The surface this nanobody covers is mostly loop, bordered by bits of strand and helix, on a SLAP domain-containing protein from Brochothrix.

Target sequence: MDWMDYPDTLSADELLEQLNQANIKDFKGYLLFNAYHFQAKLVSIYHALQASDTIVLDLYNPNTDTGEDLLIAMTIDGDYIIEQNKTTLVVPVSLEAVQVERYPYPAVVFLKAYTAKKITSTILADV

Starting nanobody: EVQLQASGGGLVQPGGSLRLSCAASGITVSLAIMSWYRQAPGKQREVVATIFRDGSTYYQDSVEGRFTISRDMAKNTVYLQMNSLKPEDTAVYFCNANSGPTPEGEYWGQGTQVTVSS

Modelled complex:
Amino acid sequence: MDWMDYPDTLSADELLEQLNQANIKDFKGYLLFNAYHFQAKLVSIYHALQASDTIVLDLYNPNTDTGEDLLIAMTIDGDYIIEQNKTTLVVPVSLEAVQVERYPYPAVVFLKAYTAKKITSTILADV
Amino acid sequence: EVQLQASGGGLVQPGGSLRLSCAASGITVSLAIMSWYRQAPGKQREVVATIFRDGSTYYQDSVEGRFTISRDMAKNTVYLQMNSLKPEDTAVYFCNANSGPTPEGEYWGQGTQVTVSS
């Protein structure tokens, strides 16, 4: 996969830009990457996630150029992969805060590890 | 009972060095993903360095080449060697352990203050 050669220090927005420039829209039809086509979906995700007291997100809104957290991908099941403060969050469609996963590395490192089948997630399928 | 005891913070001049220690009990450091985070005044907590179970490492761009995360299995302790310190490294530093990715598997130590000022 093209992203296996990406630097581990690549920022979330640079990762998404590289995937978009390479016309990479998904991983195995399971992870659907955010190529800024999901702006309406981002608003919906923001509202749903705001209901949780234990998940505080500041999702980037390109219309206002505000927010520091970036949606990287959504699964076909409706789960979310978000980069926050150089960590990777996996948020289940249920939005149950106790099930939210945090990985102490950025999304590019997470994506490489997931591709290499090194992630043991309670949310993501093993594709 | 999992406990993480972070120590080694202090006041240092720019260009100086500090070594942070995180002594763990109730968890084996080689069987967890161990990390150092930092939180500067008015900013969100961010991951600085991570050591994976297999011993490979990740560093944030701003510290790569200056900071080194390591483990001592005999002492069940994780270290952060911080060299060439800059004023922007001023923060409270936190040790973190992940035995699994959910909050039930995540553990935090208390913070240790690092201040870099001339």

Numbering runs sequentially along each chain, without an antibody scheme. All structures and outcomes come from computed predictions, not measurements. Each candidate is made from, and compared with, the best design so far, called the reference.

Problem. Binder F52, in CDR2, rests against target Y105. Could F52R give a tighter hold on the target?

Solution. No, the predicted hold is much looser, and no reliable pose emerges. A charged group is probably a poor substitute for a nonpolar ring here.

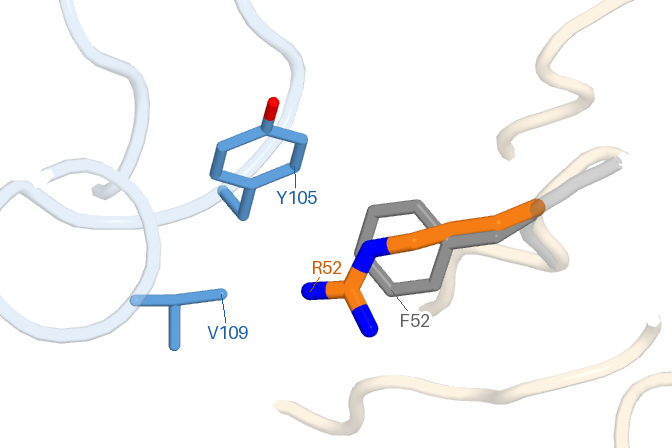
F52R is laid onto the reference pose, with the old side chain gray, the new one orange, and target Y105 and V109 blue. Only one of the repeated predictions is pictured each time, with dashes for its possible hydrogen bonds; some don't hold up in repeat predictions, and the text doesn't count them.

Problem. Binder P101, in CDR3, lies against target E101 and Y103 and forms a backbone-to-backbone hydrogen bond with target R102. Does P101E leave the target bound more firmly?

Solution. No, far less firmly in the prediction, with the binder's placement uncertain. Losing proline may loosen the loop, and target E101 may repel the added negative charge.

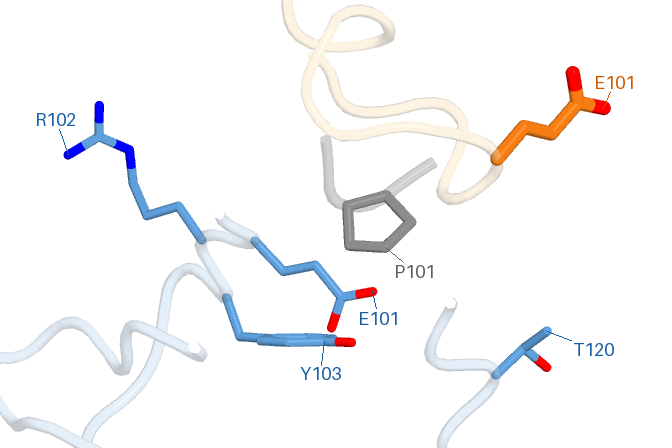
P101E is overlaid on the reference pose beside target E101, R102 and Y103.

Problem. Binder Y58, in CDR2, touches target Y105, P106 and V109. Following Y58I, how does binding compare with the reference?

Solution. The candidate is predicted to bind much worse, and its contacts are unresolved. Isoleucine is hydrophobic but probably cannot span this patch as a flat ring does.

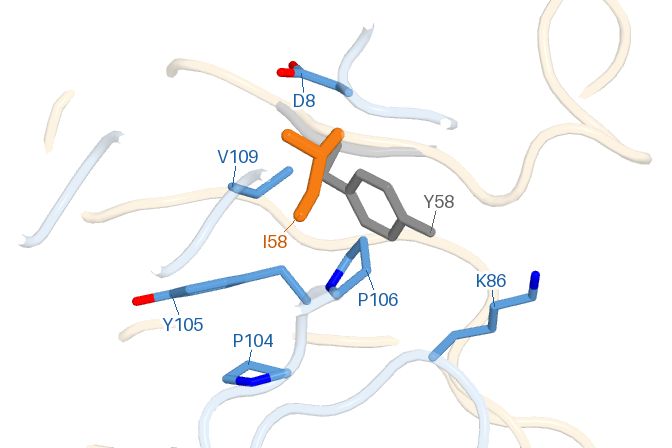
Y58I is overlaid on the reference pose near target Y105, P106 and V109.

Problem. F52Y adds a hydroxyl to the binder ring that meets target Y105. Does it favour binding or disfavour it?

Solution. It strongly disfavours predicted binding, leaving no dependable pose. Since the ring survives, the hydroxyl's bulk or polarity is the likely cost.

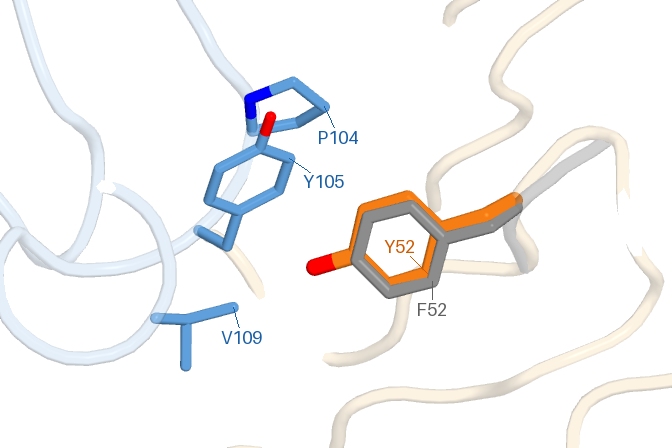
F52Y is overlaid on the reference pose near target P104, Y105 and V109.

Problem. P101H puts histidine in place of the binder proline beside target E101, R102 and Y103. Could it tighten the hold?

Solution. No, the modelled hold is far looser and the arrangement doubtful. Histidine is usually neutral, so the loss shared with glutamate suggests that proline's shape and rigidity matter.

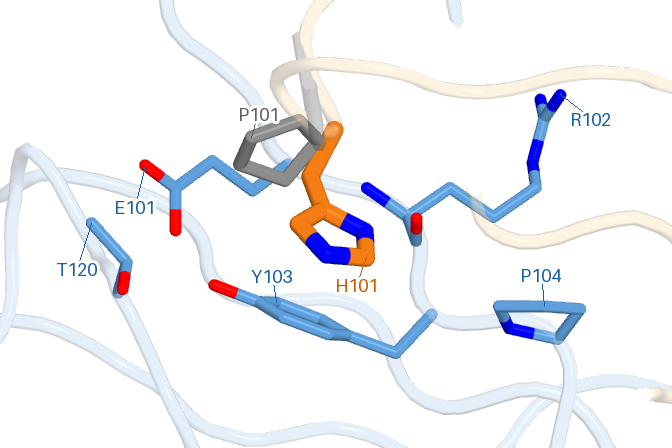
P101H is shown with target E101, R102 and Y103.

Problem. Y58L sets leucine where the binder's tyrosine meets target Y105, P106 and V109. Is the target bound more firmly?

Solution. No, it is expected to be bound much less firmly. No clear pose results, and different branching apparently does not make up for the missing ring.

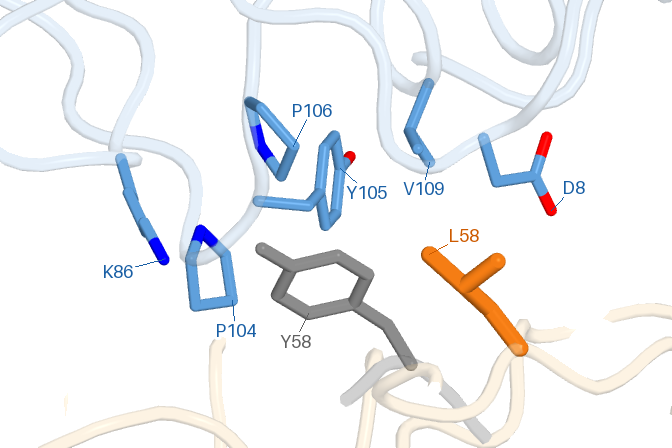
Y58L is shown with target Y105, P106 and V109.

Problem. Y58R replaces that same tyrosine, against target Y105, P106 and V109, with a long cationic side chain. How does the candidate compare?

Solution. Its computed binding is far worse, with no trustworthy placement. Arginine has reach, but its charge probably suits this largely nonpolar patch badly.

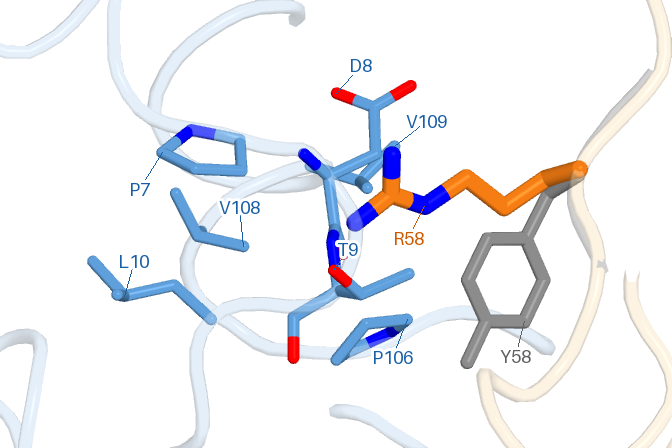
Y58R is overlaid on the reference pose near target D8, P106 and V109.

Problem. Binder S35, in CDR1, only grazes target P104. Does S35L favour binding or disfavour it?

Solution. It heavily disfavours binding in the prediction, and the pose is uncertain. There may be too little room for leucine.

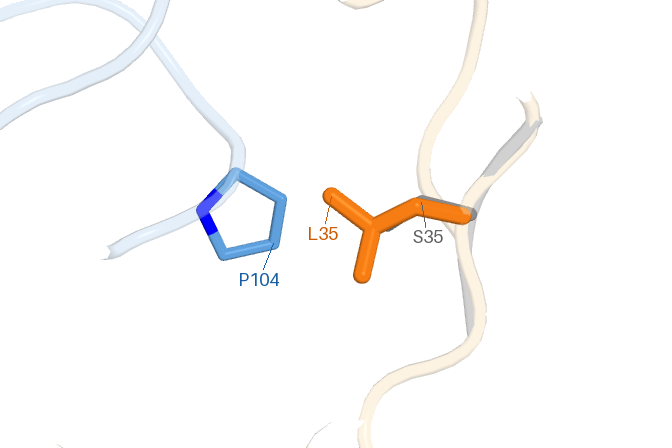
S35L is overlaid on the reference pose beside target P104.

Problem. S35G removes the binder side chain that brushes target P104. Could it give a tighter hold?

Solution. No, a much looser hold is predicted, without a settled pose. So faint a contact does not explain the loss; perhaps serine supports the nanobody's own structure.

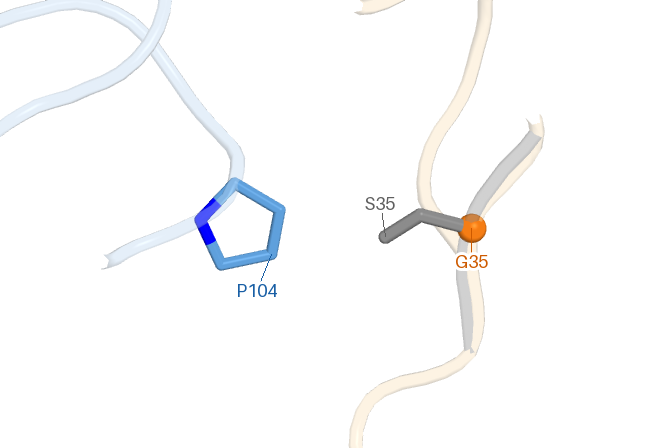
S35G is overlaid on the reference pose beside target P104.

Problem. S35N keeps a polar group where the binder's serine skims target P104. Is the target held more firmly?

Solution. No, far less firmly as modelled, and no contacts can be assigned. Polarity alone seems insufficient, so serine's exact size and geometry may matter.

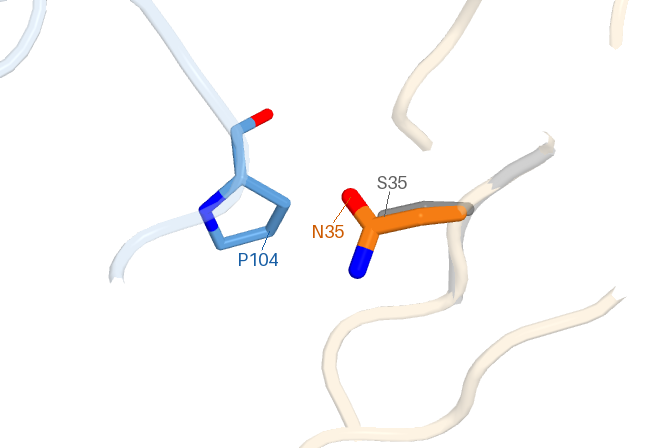
S35N is overlaid on the reference pose beside target P104.

Problem. F52H swaps the binder's phenyl ring against target Y105 for a smaller, polar ring. How does binding compare with the reference?

Solution. It is predicted to be worse, again with an unreliable pose. Like arginine and tyrosine, histidine brings polar atoms to a spot that appears to prefer none.

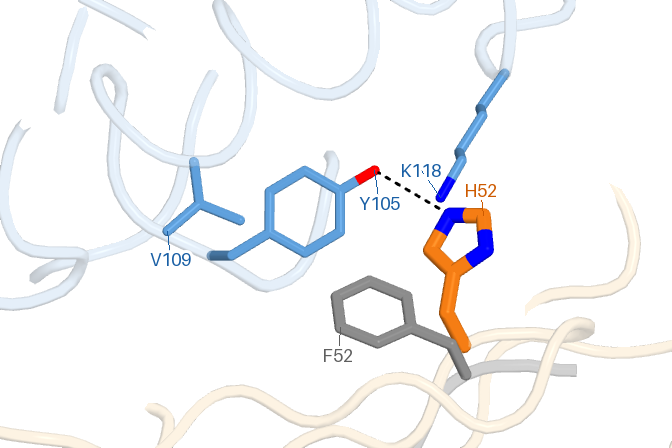
F52H is shown with target Y105, V109 and K118.

Problem. Binder N98, in CDR3, makes only glancing contact with target R102 and P104. Does N98Q favour binding or disfavour it?

Solution. It favours predicted binding, and this candidate becomes the reference. Binder Q98 forms a hydrogen bond to the backbone of target R102. The extra methylene probably brings the amide within reach.

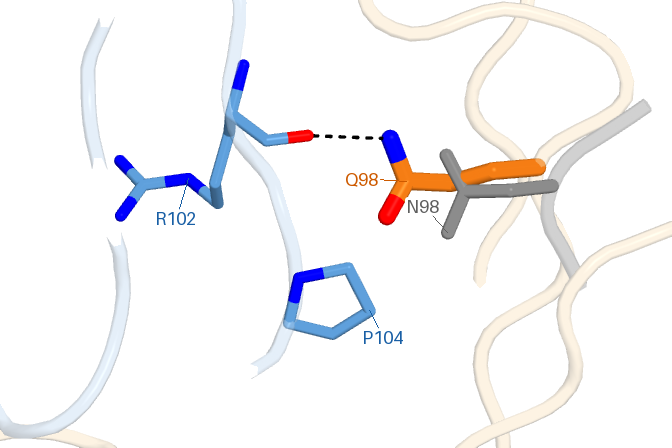
N98Q is shown with target R102 and P104.

Problem. Binder S56, in CDR2, has no consistent contact with the target. Could S56Y tighten the hold?

Solution. Yes, the predicted hold is tighter, and S56Y joins N98Q in the reference. Binder Y56 makes a hydrogen bond to target D8. Tyrosine likely carries its hydroxyl across a gap that serine cannot bridge.

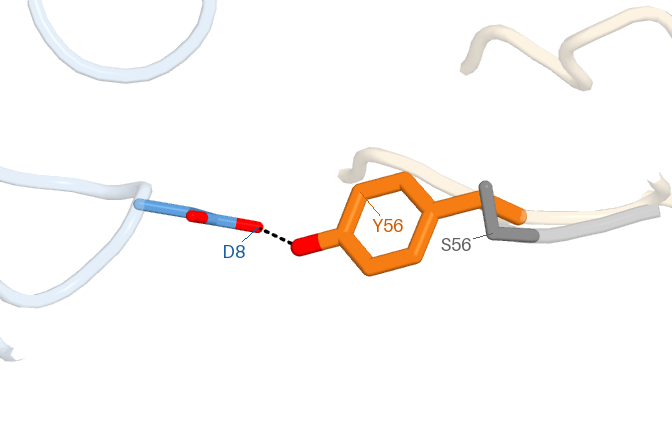
S56Y is shown with target D8.

Problem. In this reference, binder F52 touches both Y105 and V109 of the target. Does F52M leave the target bound more firmly?

Solution. Yes, more firmly as computed, so the mutation is kept. Binder M52 still lies against target Y105 but no longer against V109, so contacts alone do not explain the gain. A flexible, nonpolar chain may fit more comfortably, although only this substitution at 52 is tested alongside N98Q/S56Y.

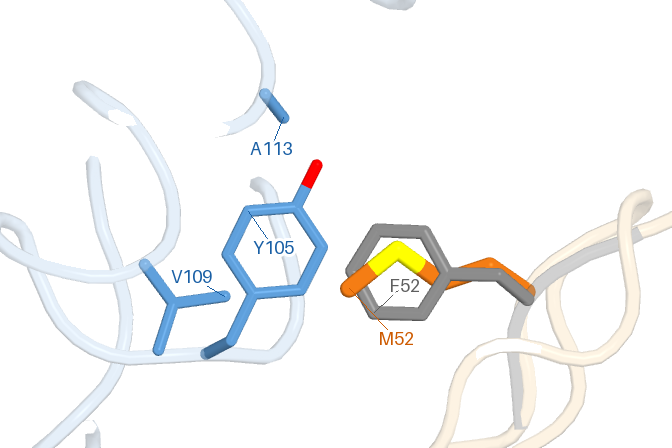
F52M is shown with target Y105, V109 and A113.

Problem. Binder S35 still lightly touches target P104. Following S35R, how does the candidate compare with the reference?

Solution. It is expected to bind far worse, and its position is unresolved. Arginine's bulk and charge probably disturb a site suited to serine.

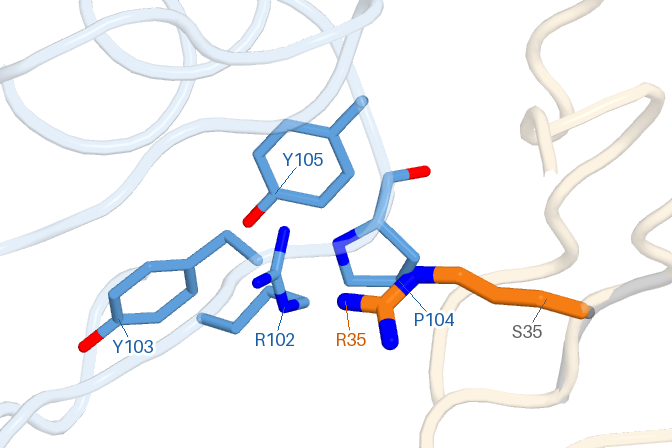
S35R is overlaid on the reference pose near target R102, Y103, P104 and Y105.

Problem. Binder Y58 now rests against target D8 as well as Y105, P106 and V109. Does Y58D favour binding or disfavour it?

Solution. It greatly disfavours modelled binding, with no convincing pose. Aspartate likely gives up the ring's broad packing and may be repelled by target D8.

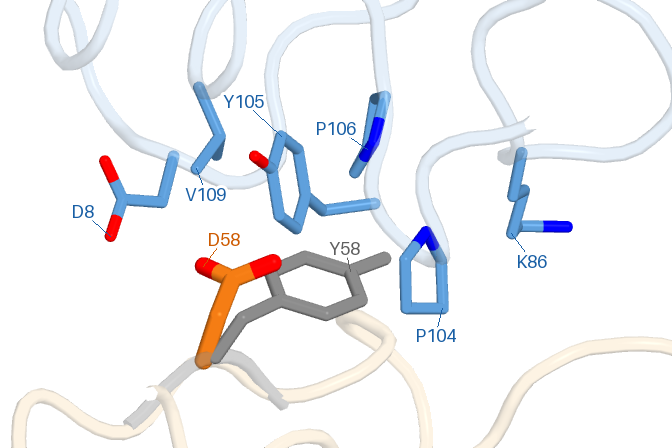
Y58D is overlaid on the reference pose near target D8, Y105, P106 and V109.

The best design overall is F52M/S56Y/N98Q. It has a confidently modelled interface and is predicted to bind far better than the starting nanobody.

Final sequence: EVQLQASGGGLVQPGGSLRLSCAASGITVSLAIMSWYRQAPGKQREVVATIMRDGYTYYQDSVEGRFTISRDMAKNTVYLQMNSLKPEDTAVYFCNAQSGPTPEGEYWGQGTQVTVSS

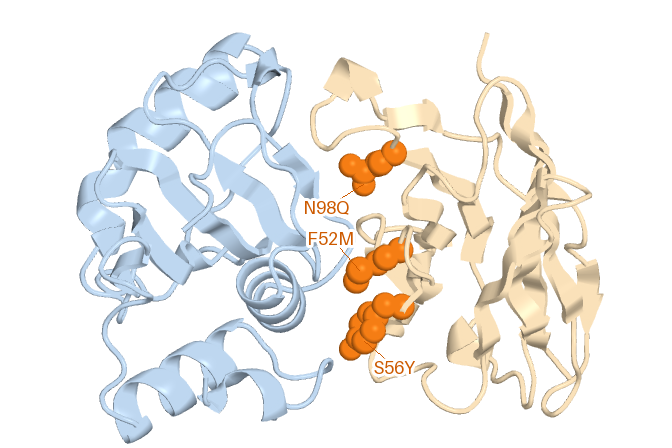
The final complex shows the target in pale blue, the binder in pale orange, and the F52M/S56Y/N98Q side chains as orange spheres.

The predictions favour a binder that covers target P104, Y105, P106 and V109 with largely nonpolar surface and adds hydrogen bonds around them. On the binder, that means tyrosine's broad ring at 58, a nonpolar side chain such as methionine at 52, proline at 101 and a small serine at 35. Longer polar side chains suit binder positions that start with little contact: glutamine at 98 reaches the backbone of target R102, and tyrosine at 56 reaches target D8.

Untested positions also carry the final modelled interface. Binder I33, V47 and T50 gather around target P104, and binder D54 forms a salt bridge with target K118.

The predictions argue against putting polar or charged groups at binder position 52, trading the ring at 58 for an aliphatic or charged side chain, replacing the proline at 101, and making residue 35 either larger or smaller.